# Side-chain requirements of a minibinder against a Serratia SgcJ/EcaC family protein

An isoleucine on a loop stood out as a hydrophobic foothold in an otherwise largely polar, helical site on the target, an SgcJ/EcaC family oxidoreductase from Serratia marcescens. All complexes described here were modeled, and the binding outcomes drawn from them are predictions, not measurements.

Target sequence: MKINPALTLTSLFVIAPFSVSAANDCQQLQTKQVESLFEQWEASIRSGIAEKVVKNYTKDAILIPTLSNEVRDSNESRESYFTEFLKKNPSAKINYRKIETGCNFATDSGTYTFTLNNKEIVKARYTFTYKRIGDEWLISSHHSSMMPEDT

Starting minibinder sequence: SELLLEDVMYVQVNFVLRRRGIELDVEELDELVARFKGTEFGKYFESKVMELIEENGGSADMSEFEDLFEENYDETEEIVEEYLEELEEEQ

This is the structural model for those sequences.
């Protein structure tokens, strides 16, 4: 009778690889790189192709759009919104911006102005939240609301 | 940056379409942009876009392309007109 119960303790130990893998995948963008994510979104807006705009968003992203009361939380609902929005031939210009960055995330918040078709001006407030998905940086949330005052 | 380059090619074509008041469906726009990219002029324009992106450190504001869009309007319009003529002939 020589079986040592020490084998039980060896199987319970620390699966350190799980923790280390997560720590090795941290990336933090520079401010200029976050600015380029907006420019990518704005170029897709000007392309006139709703599917190109939707590609900037994660599959489960939330869009709270400027010109609709409906929250858009699927690819299809976001595409539906942009299909109609792009008929107005929009372009956007940042007026005020504050960027924050961290490990695998960034936020870009401020005000921007849409110019539509016939020089119609829509001033709005925005927040973009970005997260890292593999080697891509995608919008995980986008809130846009009209300015409540005429300034 | 490849996504930005591709989207800018669409923006140039749309710059012409919007100024002309022409609406194309998604399939027609995709076909026209593929046509544009396949021309000698389209390849020249693409190289200018890449040059501008590189000069700006891999990213660029759409306002930085506006002069490029205007300078290349006439040649782009010529390609757009040829495509529209082909569409009309297919009907």
């Amino acid at each position: 009778m020589k079986i040592n119960p020490a084998l039980t303790l060896t199987s319970l130990f620390v699966i350190a690889p799980f923790s280390v893998s997560a720590a090795n995948d941290c990336q933090q963008l520079q401010t200029k790189q976050v600015e380029s994510l907006f420019e990518q979104w704005e170029a897709s807006i000007r392309s006139g192709i709703a599917e190109k705009v939707v590609k900037n968003y994660t599959k489960d992203a939330i869009l709270i759009p400027t010109l609709s009361n409906e929250v858009r939380d699927s690819n299809e609902s976001r595409e539906s919104y942009f299909t109609e929005f792009l008929k107005k031939n929009p372009s956007a210009k940042i007026n005020y911006r504050k960027i924050e960055t961290g490990c695998n995330f960034a936020t870009d918040s401020g005000t921007y102005t849409f110019t539509l078709n016939n020089k119609e001006i829509v001033k709005a407030r925005y927040t973009f939240t970005y997260k890292r998905i593999g080697d891509e940086w995608l919008i995980s949330s986008h809130h846009s609301s009209m300015m409540p005052e005429d300034t | 940056s490849e996504l930005l380059l591709e989207d800018v090619m669409y923006v140039q074509v749309n710059f012409v379409l919007r100024r002309r008041g022409i609406e194309l469906d998604v399939e027609e726009l995709d076909e026209l942009v593929a046509r544009f990219k396949g021309t000698e002029f389209g390849k020249y324009f693409e190289s200018k876009v890449m040059e501008l992106i590189e000069e700006n450190g891999g990213s660029a504001d759409m306002s930085e392309f506006e002069d490029l869009f205007e300078e290349n309007y006439d040649e782009t319009e010529e390609i757009v007109e040829e495509y529209l003529e082909e569409l009309e002939e297919e009907q």

Each mutant was compared with the baseline, the best design up to that point. All edits were made in the binder.

## 1. A60D

Loop residue A60 grazed target E39. Predicted affinity fell sharply with A60D. The mutant could not be docked with confidence, possibly because the added carboxylate repelled E39.

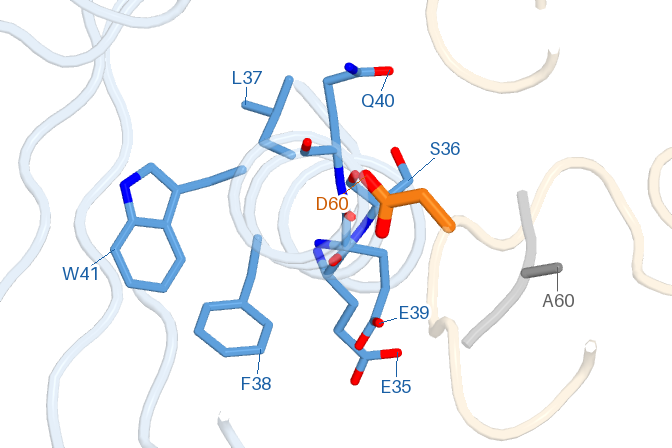
A60D laid onto the earlier pose near target E39, with the old side chain gray, the new one orange and target residues blue. Dashes in these pictures mark polar contacts in a single prediction; the text counts only contacts that most of the models share.

## 2. L3I

L3, in helix 1, made marginal contact with target Q40. In terms of predicted binding, L3I was neither a gain nor a loss. Isoleucine touched Q40 just as lightly, so rearranging the branch apparently mattered little.

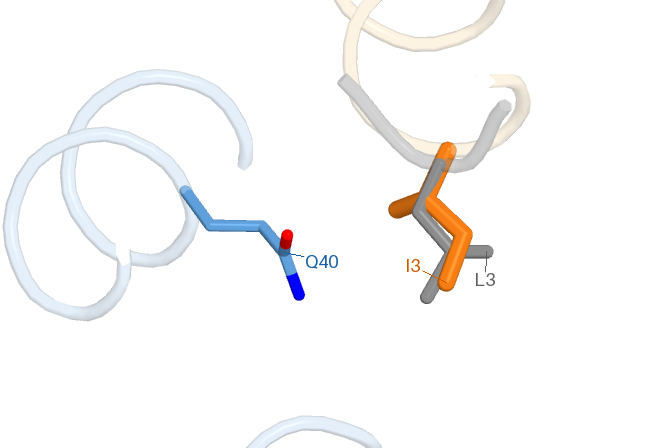
L3I beside target Q40.

## 3. V26L

V26, in helix 2, rested against target I49. Engineered into the baseline, V26L loosened predicted binding. No reliable pose emerged; the longer side chain may have fitted poorly against I49.

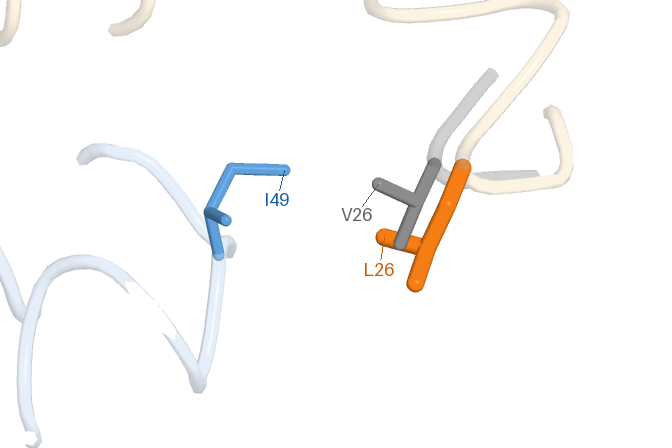
V26L beside target I49.

## 4. A60E

The alanine at the edge of target E39 was next replaced by glutamate. Computed affinity dropped steeply, and the pose was uncertain. Both acids had fared alike, suggesting that negative charge or added bulk was unwelcome here.

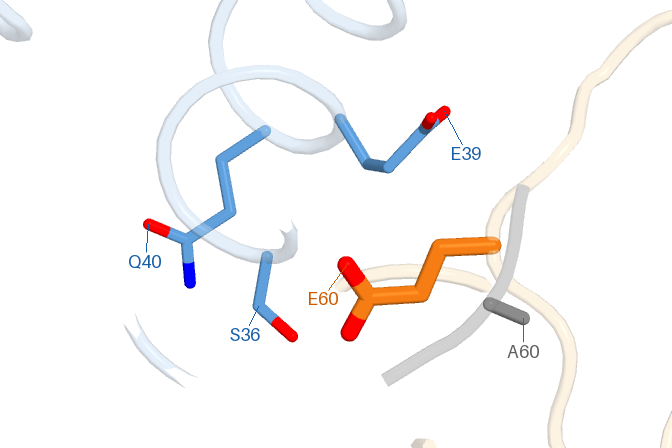
A60E with target S36, E39 and Q40.

## 5. V11K

V11, in helix 1, lay against target R46. For predicted binding, V11K was a long step backward. No dependable complex was obtained, but a positive charge beside arginine was a plausible liability, as was losing valine's compact nonpolar surface.

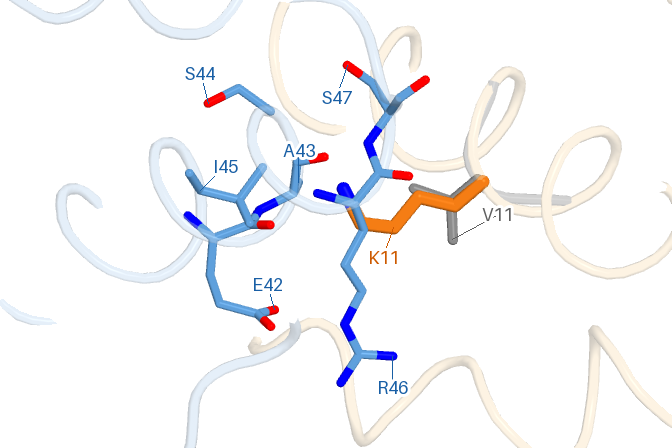
V11K laid onto the earlier pose near target R46.

## 6. L4Q/M62K

L4 formed a backbone hydrogen bond with target Q40, while M62, in helix 4, covered target E42, A43 and R46. Introduced together, L4Q/M62K greatly weakened modeled binding and left the pose unresolved. Both edits replaced nonpolar side chains with polar ones, and neither could be blamed individually.

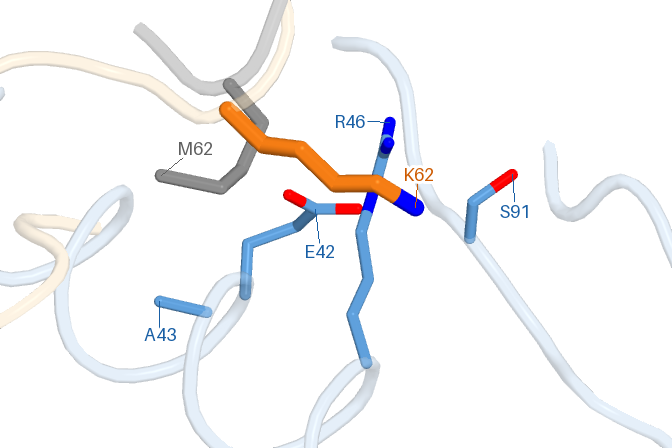
M62K laid onto the earlier pose near target E42, A43 and R46.

## 7. V26I

The valine contacting target I49 was changed to isoleucine. Predicted affinity went down. Although larger, I26 only skimmed I49. Together with the leucine result, this suggested that valine's shape suited the contact better than extra hydrophobic volume.

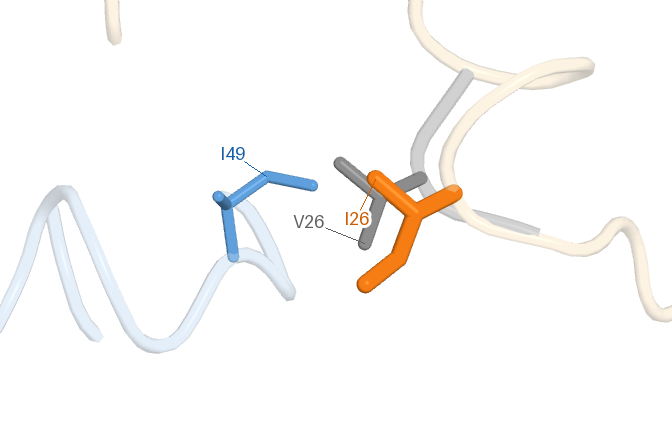
V26I beside target I49.

## 8. D7N/V11Y

D7 hydrogen-bonded to target Q40, lay against A43 and S44, and formed a salt bridge with K52; V11 contacted target R46. In predicted binding, D7N/V11Y was a major setback, with no trustworthy pose. Loss of the charge or crowding by tyrosine could each have been responsible.

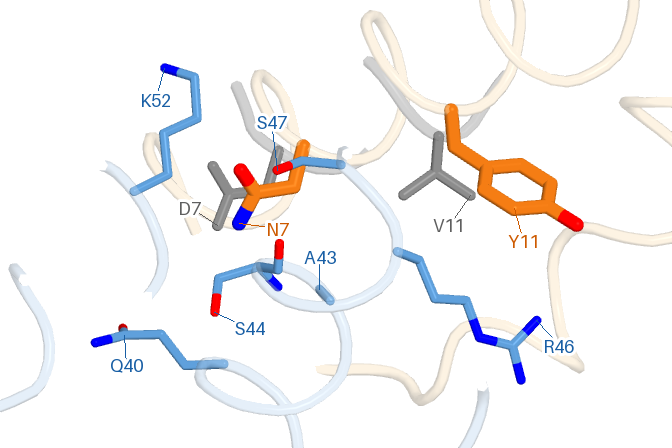
D7N/V11Y with target Q40, R46 and K52.

## 9. E23Q

Loop residue E23 had no persistent contact with the target. Built into the baseline, E23Q tightened predicted binding and was carried forward. Q23 brushed target K87, a contact too slight to explain the gain.

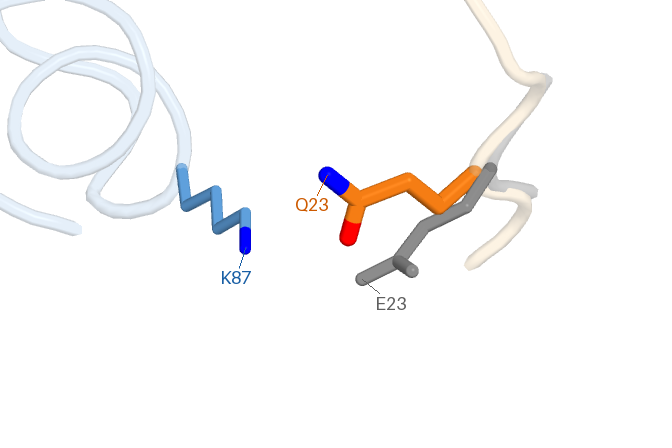
E23Q near target K87.

## 10. M62F

In the new baseline, M62 contacted target A43 and R46. Computed affinity declined with M62F. The ring kept both contacts and binder E66 gained a salt bridge with R46, but hydrogen bonds were lost from binder L4 and D7 to target Q40, and from binder N14 to the target S47 backbone. The rigid ring may have unsettled helix 1 in this background.

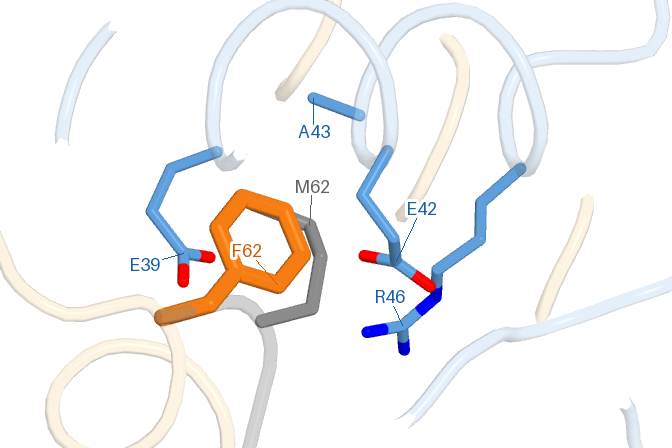
M62F with target A43 and R46.

## 11. D7Q

D7, which linked target Q40, A43, S44 and K52, was now edited alone. For predicted binding, D7Q was a large step backward. Q7 hydrogen-bonded to the Q40 backbone and touched Q40 and A43, but the pose shifted and the salt bridges from both position 7 and binder E6 to K52 disappeared. A new hydrogen bond from binder R18 to target N89 did not compensate. The short, charged aspartate probably held helix 1 in register.

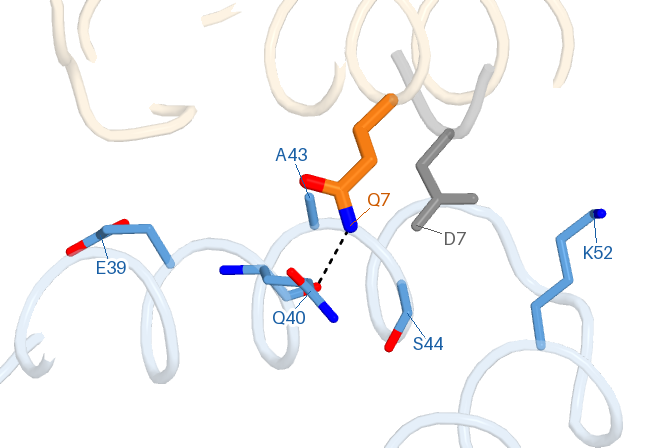
D7Q with target Q40, A43, S44 and K52.

## 12. D61P

Loop residue D61 lay against target E39, bringing two negative charges close together. Engineered into the baseline, D61P greatly strengthened predicted binding and was retained. Proline kept the contact without the charge. Binder S59 switched its hydrogen bond from target S36 to E39, and binder D7 gained one to the target S44 backbone. Relief of repulsion was the likely cause.

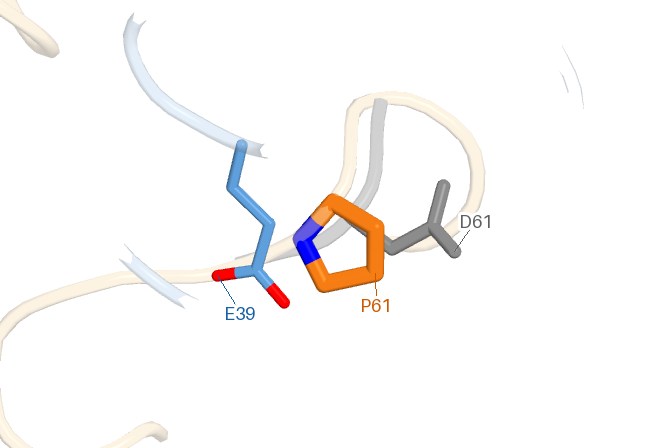
D61P beside target E39.

## 13. S59A

Loop residue S59 touched target S36 and hydrogen-bonded to E39. Predicted affinity was lower with S59A. Alanine still met S36 but had no hydroxyl to offer E39, which probably accounted for the decline.

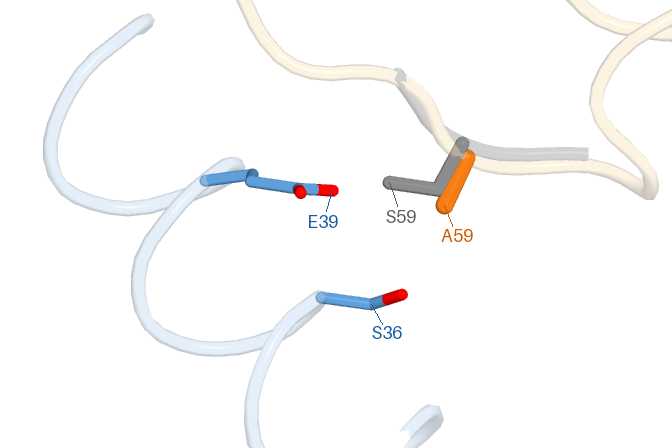
S59A with target S36 and E39.

## 14. L3R/L4F

L3 only grazed target Q40, and L4 engaged it through a backbone hydrogen bond. In terms of predicted binding, L3R/L4F was an improvement, and it became the baseline. R3 reached target Q40 and K55 and hydrogen-bonded to N56. F4 kept the backbone bond and spread across target E39, Q40 and A43. Binder D7 moved its hydrogen bond from the S44 backbone to the side chain, while binder M62 lost A43. Broader coverage probably helped, although neither edit was tested alone.

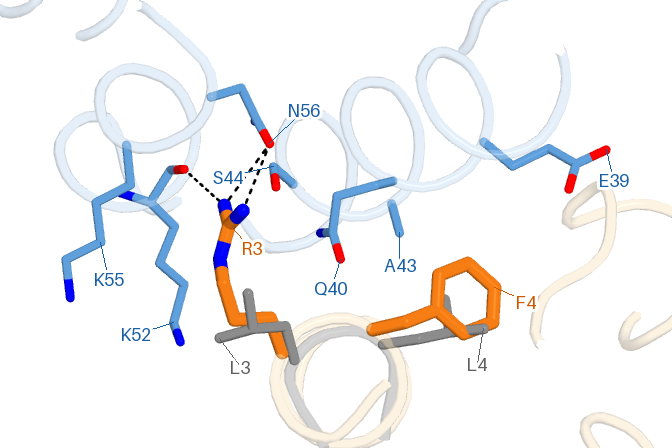
L3R/L4F with target E39, Q40, A43, K55 and N56.

## 15. P61A

P61 rested on target E39. Introduced into the baseline, P61A preserved predicted binding but was not adopted. Alanine made only faint contact with E39, while binder M62 picked up target E42 and A43. The proline ring therefore appeared dispensable.

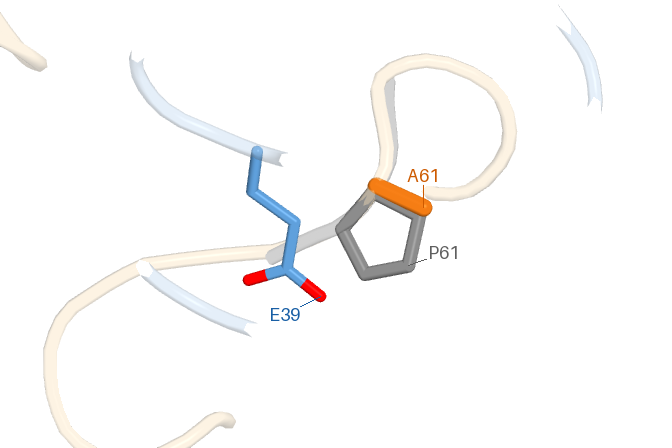
P61A beside target E39.

## 16. P61R

The same proline, adjoining target E39, was replaced by arginine. Computed affinity stayed about level, and proline was kept. R61 lay against E39 without forming a salt bridge; binder M62 gained a backbone hydrogen bond with E39 and contacts with target E42 and A43. The similar showing of proline, alanine and arginine implied that the absence of an acid mattered most.

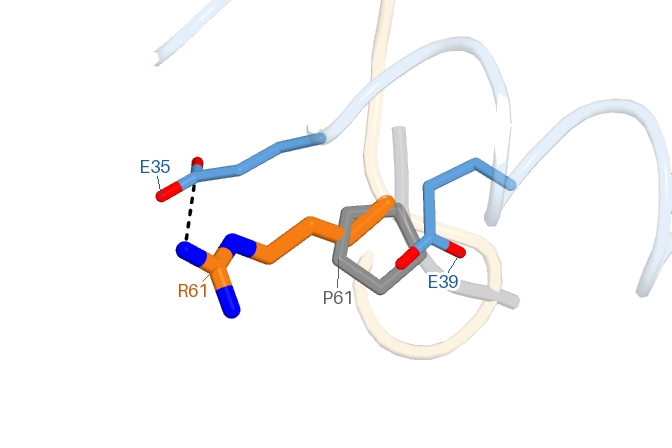
P61R with target E35 and E39.

## 17. M62F

M62, by now contacting only target R46, was again changed to phenylalanine. For predicted binding, this was neither a gain nor a loss, and methionine remained. F62 covered target E42, A43 and R46 without the earlier loss of hydrogen bonds. The intervening edits may have steadied the interface enough to accommodate the ring.

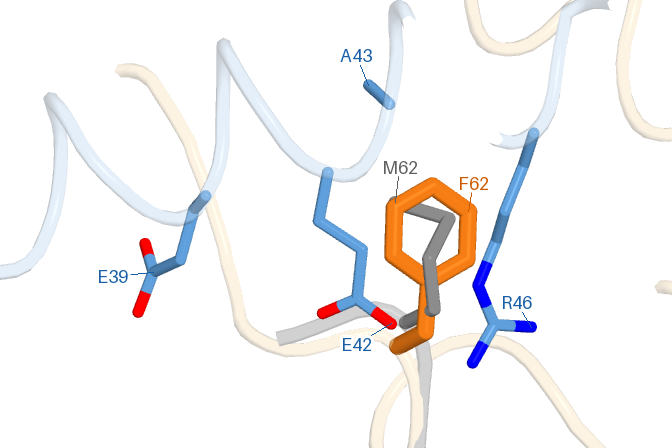
M62F with target E42, A43 and R46.

## The best design and what the target favors

The best design carried L3R/L4F/E23Q/D61P. It had a confidently modeled interface and was predicted to bind far better than the starting design.

Final sequence: SERFLEDVMYVQVNFVLRRRGIQLDVEELDELVARFKGTEFGKYFESKVMELIEENGGSAPMSEFEDLFEENYDETEEIVEEYLEELEEEQ

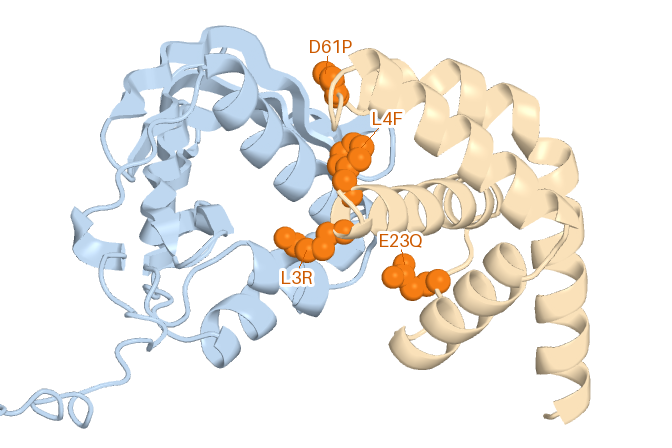
The final complex, with the target pale blue, the binder pale orange and the altered side chains as orange spheres.

The predictions favored an interface carried by helix 1, with aspartate at binder position 7 bridging to target K52 and hydrogen-bonding to Q40 and S44. Arginine and phenylalanine were favored as a pair at binder positions 3 and 4, covering target E39, Q40, A43, K55 and N56. Binder Y10 lay on target S47, I49 and K52, N14 bonded to the target backbone at R46 and S47, and R18 bonded to target N89, although none of these three was varied.

At the nonpolar contacts, the predictions favored valine at binder position 26, alongside L29 on target I49, and valine over lysine at position 11, against target R46. Methionine sufficed at position 62, where phenylalanine was at best neutral. Near target E39, they favored serine at binder position 59, alanine at 60 and a non-acidic residue at 61. Glutamine was preferred to glutamate at position 23, for unclear reasons. The changes to avoid were acids facing target E39, lysine facing target R46, larger side chains at binder position 26 and loss of the aspartate at position 7.